Mutating a nanobody against a glycerophosphodiester phosphodiesterase family protein

The target is a glycerophosphodiester phosphodiesterase family protein from Gammaproteobacteria: MNKILNALCLLATAGAWAAPQLIAHRGGTGDAPENTLPAIKLALENNAEAIWVTVQLSRDGVPVLYRSSDLSALTNSEGKVSSLTAAELAKVDAGWKWGDDSHPWRGKQATIPTLQSVLQQWPHTFFYI

The starting nanobody, numbered sequentially along its chain: QVQLQESGGGLVQAGGSLRLSCAASGRTFSIGTMGWFRQAPGKEREFVATVDRSGSTTVYADFVKGRFTLSRDNAKNMVYLQMNSLKPEDTAVYYCGATNIADIIESEAFYLYWGQGTQVTVSS

A model of the two together, with the target as the first chain:
């Protein structure tokens, strides 16, 4: 049984004032859709020292990155993350609603990634969940 | 990269104690949660105990609660598993694992780095 979702996720006012830690929340900067690979990549390019991501379980029990309770909040889909498989979620456009009227991330492959793919892509980056 | 090296295994009588150590070296800045897993002959690797990045939170498998204590020394990049009241059922190869996630992780699928294992044998 996967128990990673039982970990306590502290809000990132980490008190290491001897060496302040720059933590990117929601999987990245405000320049890309939250909790997507582009957002994480941009946050790291902007010198984030750690990345905070939000995890939910897909229908097939796979941890994926998505914060809101409904896919319609940010994506071109609707309903719960738990109603779709990870493979289906990988095709959901999490950049669909981002930005102003121009929607610059729509159709740009900013989809819902699995947690494992994110950790493997950045094995030297420190993550909070 | 990150290298993990276990030590402290050996042969002990039932009811006895052992202390396992796991030393992390290399790019240790990115090491998050660390844990211990074990594998008995003919069985799948199973979760034993894990400790988060800060060392403040530990989680134990039910079959070791009250007998095993996991601790972490980040200054030395060490994790220790104190194993008391050992039973023959505890006989296994014990593996140290590490993630790049700060929070508690019990699933071995998220552990990116592994040691080579240390044998623990508990005789009756």
């Amino acid at each position: 049984m996967n128990k990673i979702l039982n970990a306590l996720c502290l809000l990132a006012t980490a008190g290491a004032w001897a060496a302040p830690q720059l933590i990117a929340h929601r999987g990245g900067t405000g320049d890309a859709p939250e909790n997507t690979l582009p957002a994480i990549k941009l946050a790291l390019e902007n010198n984030a020292e750690a990345i905070w991501v939000t995890v939910q379980l897909s229908r097939d029990g796979v941890p994926v990155l998505y914060r809101s309770s409904d896919l319609s909040a940010l994506t071109n889909s609707e309903g719960k993350v738990s109603s779709l498989t990870a493979a289906e979620l990988a095709k959901v456009d999490a950049g669909w609603k981002w930005g102003d009227d121009s929607h610059p991330w729509r159709g740009k492959q900013a989809t819902i990634p699995t947690l494992q793919s994110v950790l493997q892509q950045w094995p030297h980056t420190f993550f909070y969940i | 990269q990150v290298q993990l090296q276990e030590s402290g295994g050996g042969l002990v009588q039932a009811g006895g104690s052992l202390r396992l150590s796991c030393a992390a070296s290399g790019r240790t800045f990115s090491i998050g949660t660390m844990g211990w897993f074990r594998q008995a002959p003919g069985k799948e690797r199973e979760f034993v105990a894990t400790v988060d990045r800060s060392g403040s939170t530990t989680v134990y498998a039910d079959f070791v609660k009250g007998r095993f204590t996991l601790s972490r020394d980040n200054a030395k990049n060490m994790v220790y598993l104190q194993m008391n009241s050992l039973k023959p059922e505890d006989t296994a190869v014990y593996y140290c694992g590490a993630t790049n996630i700060a929070d508690i992780i019990e699933s071995e699928a998220f552990y990116l780095y592994w040691g080579q294992g240390t044998q623990v044998t508990v005789s009756s």

Every structure and every verdict on binding here comes from computation, not from experiment.

The first candidate is N100H/Y113M, both in CDR3, and its predicted effect is negative. Binder N100 hydrogen-bonds through its side chain to the backbone of target W122, P123 and T125, and pairs backbone to backbone with target F127. Histidine keeps the pairing but only the P123 side-chain bond. Methionine lacks the hydroxyl with which Y113 bonds to that proline's backbone, and makes no lasting contact. Either loss could be responsible. The starting design remains the incumbent, the best so far.

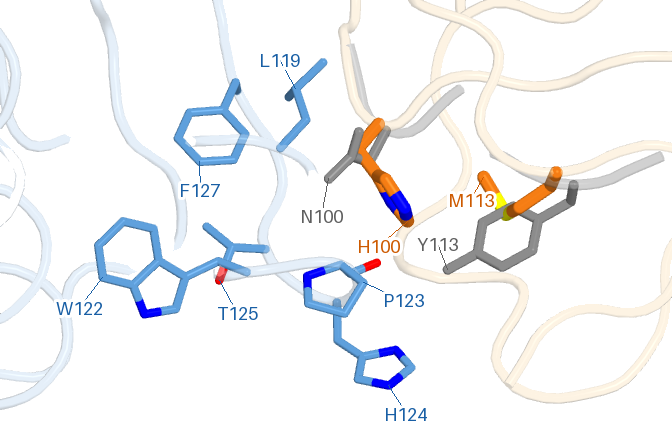
N100H/Y113M near target W122, P123, T125 and F127, with old side chains gray, new ones orange and target residues blue. The close-ups each come from a single predicted structure, whose polar contacts are dashed; the text counts only contacts that most of the models share.

N100L/F110W has a strongly negative predicted effect. No reliable bound structure emerges, so there are no new contacts to inspect. Leucine cannot make asparagine's side-chain hydrogen bonds, and tryptophan may crowd the spot where CDR3's F110 lies against target P63, L115, Q116 and L119.

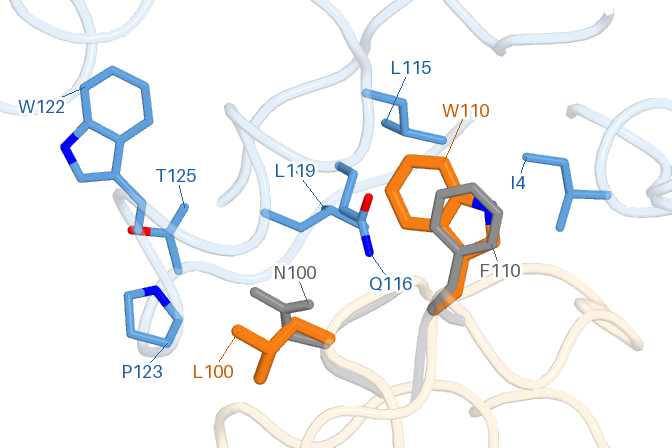
N100L/F110W laid onto the earlier pose, with target L115, L119, W122 and P123.

For I105Q in CDR3, the predicted effect is neutral. Both side chains only graze target I129, and contacts gained and lost elsewhere apparently balance out. This position seems to accept a polar residue, but the mutation is not kept.

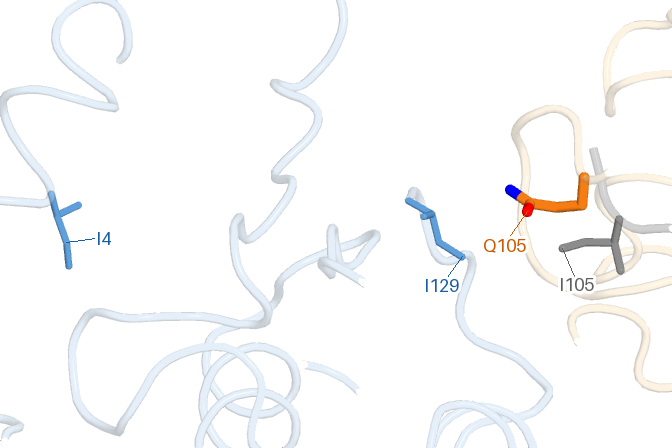
I105Q beside target I4 and I129.

With I31K/N100V, the predicted effect is negative. In CDR1, K31 settles against target F126, which isoleucine only brushed. V100, however, has no polar side-chain atoms, loses even the backbone pairing with target F127, and sits loosely along the target loop. That is the likelier cause, though the two mutations are not separated.

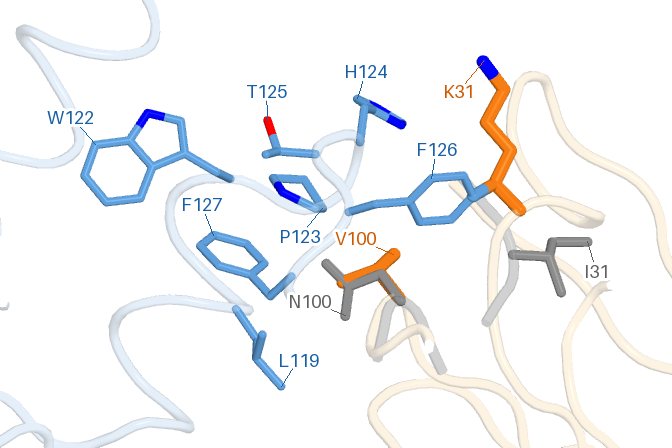
I31K/N100V with target W122, P123, T125, F126 and F127.

G32D/N100D gives a strongly negative predicted effect. The complex can no longer be modelled with confidence. Aspartate has asparagine's shape but cannot donate hydrogen bonds, so it would plausibly be a poor partner for the target's backbone carbonyls. G32D also adds bulk and charge in CDR1, where glycine just reaches target F126.

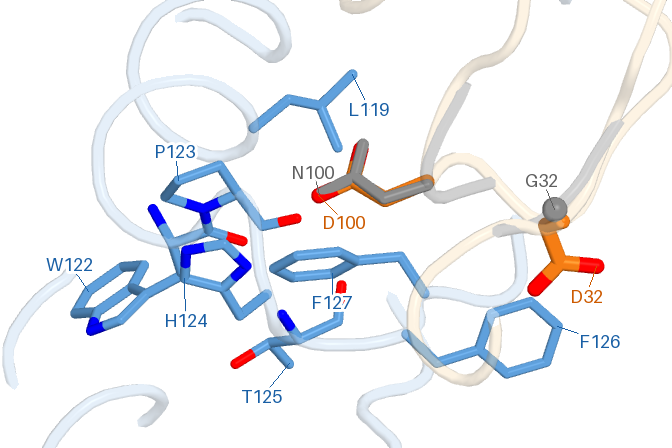
G32D/N100D laid onto the earlier pose, with target W122, P123, T125 and F126.

The predicted effect of S107L/L112N, both in CDR3, is negative. Position 107 stays clear of the target with either residue. Position 112 trades leucine's contact with target P123 for an asparagine against target L119, a less natural match for a greasy surface. Binder N100 and Y113 lose their hydrogen bonds to target P123, and binder A109 its bond to target Q116, which may outweigh new bonds from CDR1.

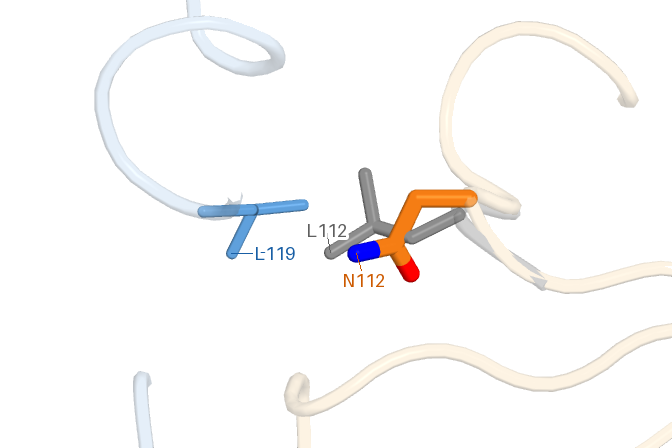
L112N beside target L119, with the old binder laid onto the new pose.

Next is I101V/D103T in CDR3, with a positive predicted effect. The smaller V101 keeps isoleucine's contacts with target L119 and I129 and adds target F127. T103 only skims target I129, giving up aspartate's hydrogen bond to its backbone, while binder N100 switches a bond from target P123 to L119. A snugger fit or the removal of a charge beside hydrophobic residues could explain the gain. Both mutations go into the new incumbent.

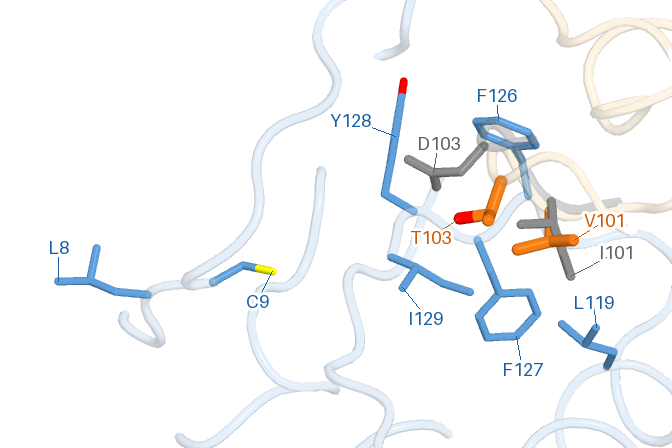
I101V/D103T with target L119, F127, Y128 and I129.

A102L, also in CDR3, has a positive predicted effect. Like alanine, leucine lies against target F126 and Y128 while its backbone pairs with target F127. The pose shifts, and CDR1's R27 and S30 now hydrogen-bond to the side chain of target H124. The gain may come from covering more of the aromatic rings or from that repositioning. L102 is carried forward.

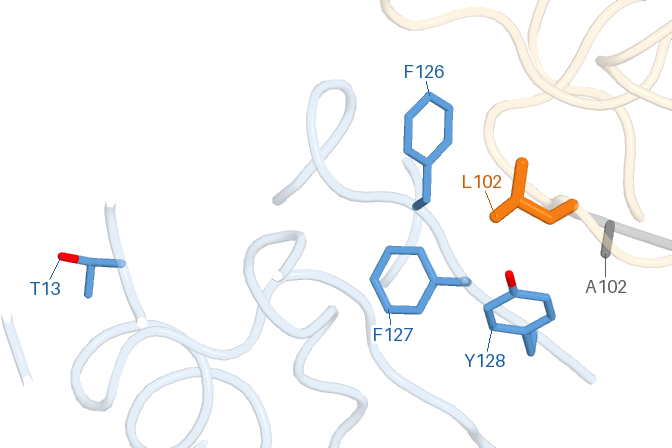
A102L with target F126, F127 and Y128.

For S30R in CDR1, the predicted effect is negative. Serine's hydrogen bond to target H124 gives way to simple contact with the arginine, and binder L102 newly touches target P20. A short polar side chain may fit beside the histidine better than a long charged one.

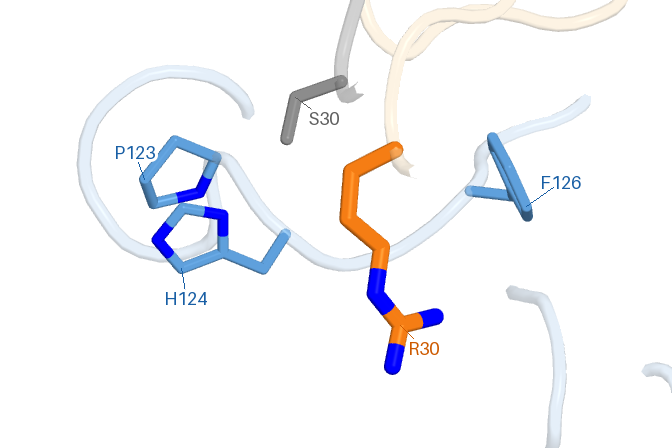
S30R with target P123, H124 and F126.

F29S/V101I leaves the prediction essentially unchanged. CDR1 position 29 is only marginally in touch with target F126 either way. I101 meets target L119, I129 and F127, the last of which the incumbent's valine no longer reaches since the pose shifted. Unless the two mutations cancel, position 101 takes either branched residue. The incumbent stays.

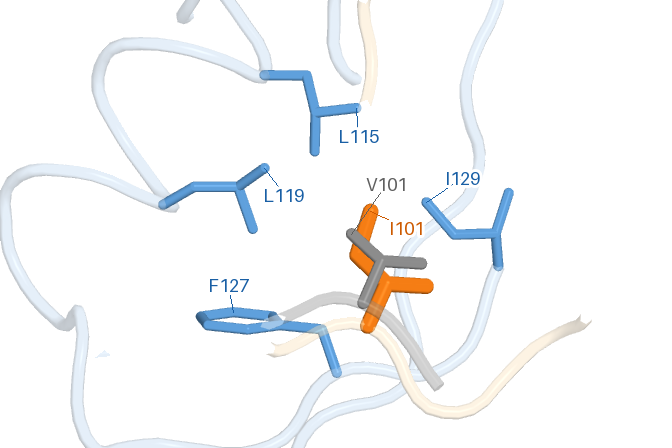
V101I with target L115, L119, F127 and I129.

L102S is also neutral in its predicted effect. Serine retains the contacts with target F126 and Y128 and the pairing with F127, and adds a hydrogen bond to the backbone of target I129. Binder T103, which bonds there in the incumbent, lets go, and both CDR1 bonds to target H124 disappear. Position 102 therefore need not be hydrophobic: a polar bond seems able to stand in for leucine's bulk. Leucine is retained.

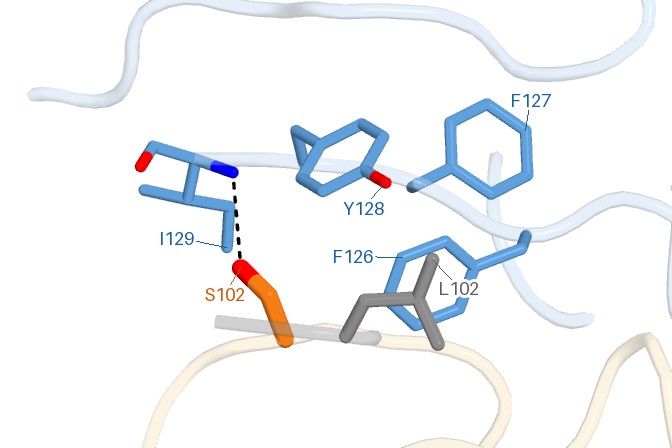
L102S with target F126, F127, Y128 and I129.

V101W/F110W brings a strongly negative predicted effect. There is no dependable model of this complex. In the incumbent, V101 rests on target L119 and I129, and F110 on target V55, P63, L115 and I129. Two tryptophans probably overfill this shared hydrophobic patch, though neither is tested alone.

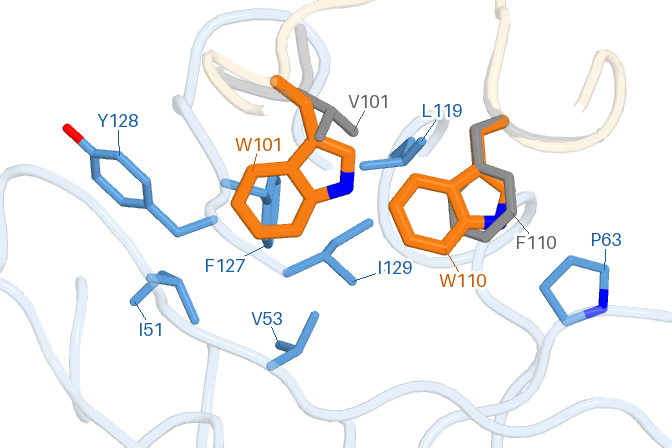
V101W/F110W laid onto the earlier pose, with target P63, L119, F127 and I129.

With S30H/L102F, the predicted effect is strongly negative. The binder's placement becomes uncertain, so any reason is a guess. Histidine replaces the small serine bonded to target H124, and a rigid phenyl ring between target F126 and Y128 might push the paired backbones apart.

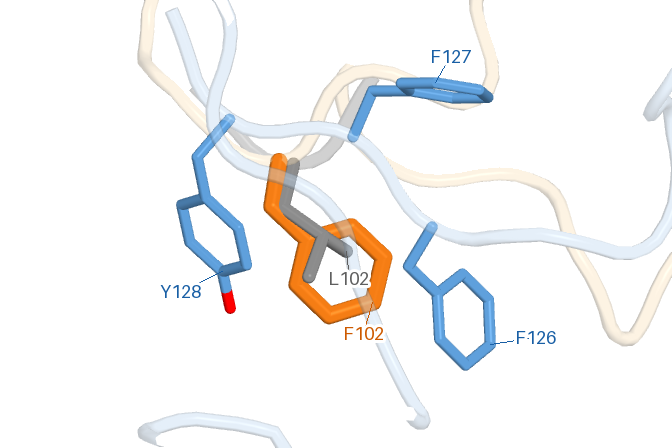
L102F with target F126, F127 and Y128.

The predicted effect of N100R/L102Y is strongly negative too. No credible binding arrangement is found. Arginine can donate hydrogen bonds but is probably too long to reproduce asparagine's bonds to the backbone of target W122 and T125. Tyrosine again puts a ring at binder position 102, so either change could be at fault.

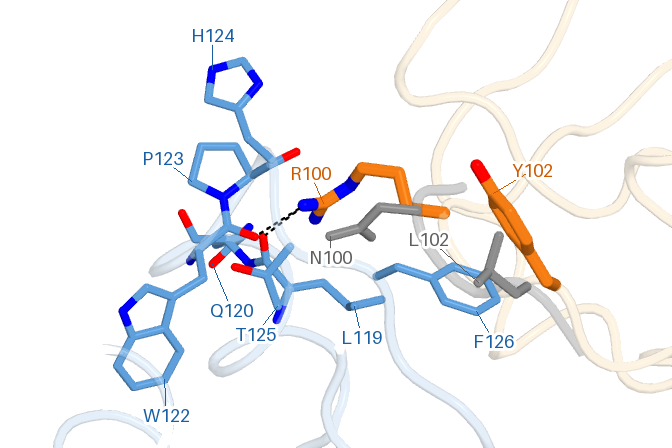
N100R/L102Y with target W122, P123, T125 and F126.

T103F on its own has a strongly negative predicted effect. Threonine's hydrogen bond to the backbone of target I129 is lost, the ring hardly reaches that residue, and binder S30 loses its bond to target H124. L102S shed both bonds without a predicted penalty, albeit with a replacement, so the ring's bulk probably matters as well.

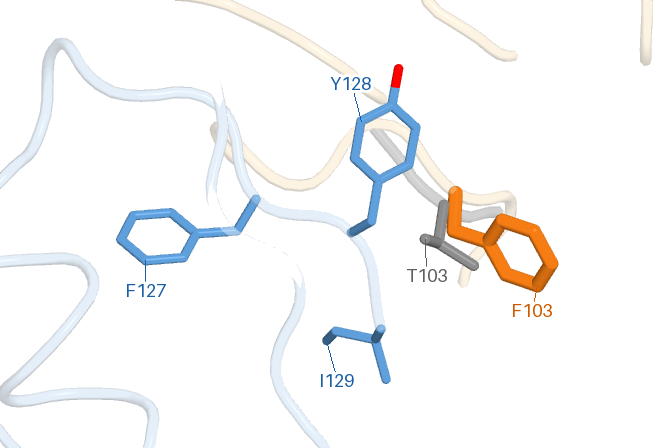
T103F with target F127, Y128 and I129.

For I105Q/A109L in CDR3, the predicted effect is positive. Q105 remains on the fringe of target I129. L109 lies on target P63 as alanine did, while binder F110 comes off that proline. A larger aliphatic side chain plausibly covers the proline ring better. Since I105Q alone was neutral, A109L is the likelier contributor, although that comparison was made in the starting design. Both mutations join the incumbent.

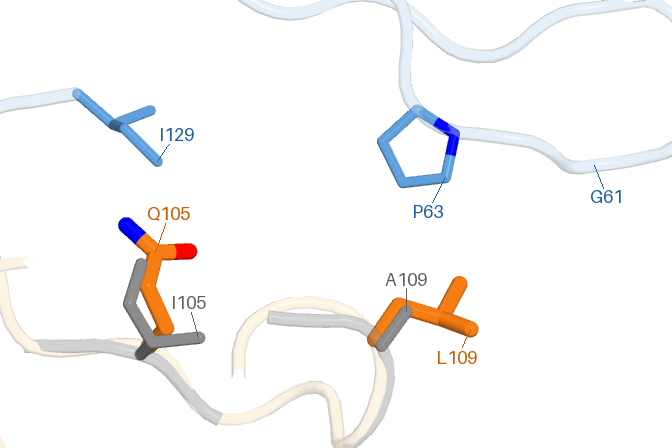
I105Q/A109L with target G61, P63 and I129, the old binder laid onto the new pose.

F29M in CDR1 makes no appreciable predicted difference. Methionine, like phenylalanine, has only a glancing contact with target F126, which fits the tolerance seen with serine. The incumbent keeps F29.

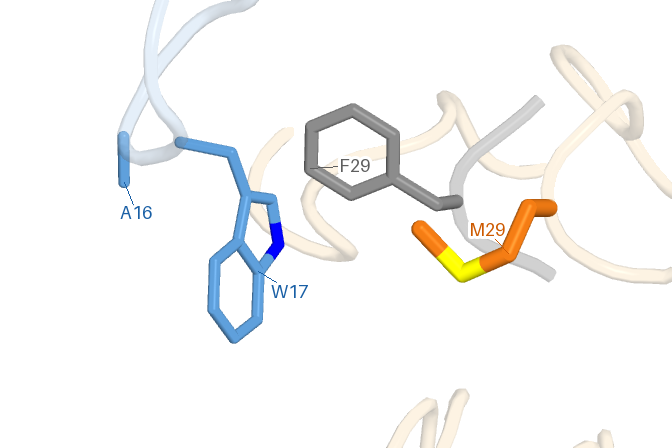
F29M with target A16 and W17.

T103L has a strongly negative predicted effect. Threonine both touches target I129 and hydrogen-bonds to its backbone, whereas leucine leaves it for target T13 and Y128. Those new contacts, and binder F110's return to target P63, evidently do not compensate. Together with T103F, this suggests that larger nonpolar side chains do not suit this position.

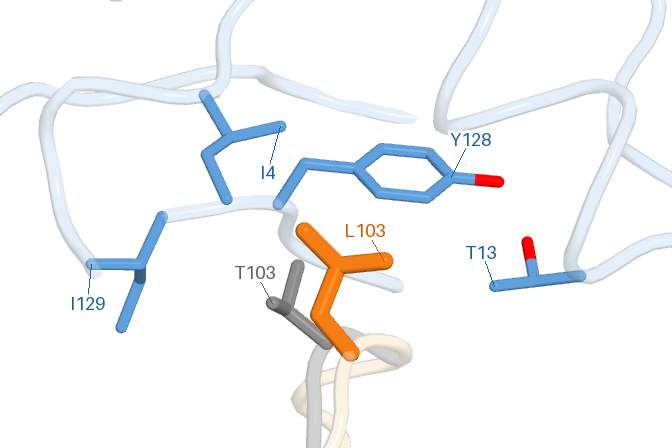
T103L with target T13, Y128 and I129, the old binder laid onto the new pose.

The best design overall carries I101V/A102L/D103T/I105Q/A109L. Its predicted binding is far better than that of the start, and its interface is modelled with confidence.

Its sequence: QVQLQESGGGLVQAGGSLRLSCAASGRTFSIGTMGWFRQAPGKEREFVATVDRSGSTTVYADFVKGRFTLSRDNAKNMVYLQMNSLKPEDTAVYYCGATNVLTIQESELFYLYWGQGTQVTVSS

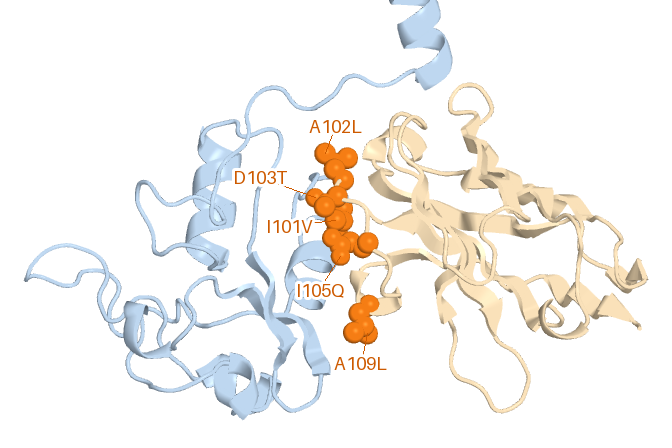
The whole final complex, with the target pale blue, the binder pale orange and side chains that differ from the start as orange spheres.

The predictions favor a binder whose CDR3 runs along the target's W122 to I129 stretch, pairing its backbone with target F127 at binder positions 100 and 102. Asparagine is preferred at 100, where its amide bonds to the backbone of target W122, P123 and T125. Every candidate replacing it has a negative predicted effect, though each carries a second mutation. Position 102 takes leucine or serine against target F126 and Y128, and 103 favors a small polar threonine beside target I129.

The hydrophobic part of the site is best met by moderately sized side chains: valine or isoleucine at binder 101 on target L119 and I129, leucine at 109 on target P63, phenylalanine at 110 on target V55, L115 and I129, and leucine at 112 on target L119. At the edge, binder S30 and R27 meet target H124, and CDR2's R53 lies on target F126. Binder positions 29 and 105 look tolerant.

The clearest things to avoid, according to the predictions, are phenylalanine or leucine at binder 103 and arginine at 30, each tested alone. Aromatic rings at 102 and tryptophan at 101 or 110 also look risky, although that evidence comes only from paired mutations.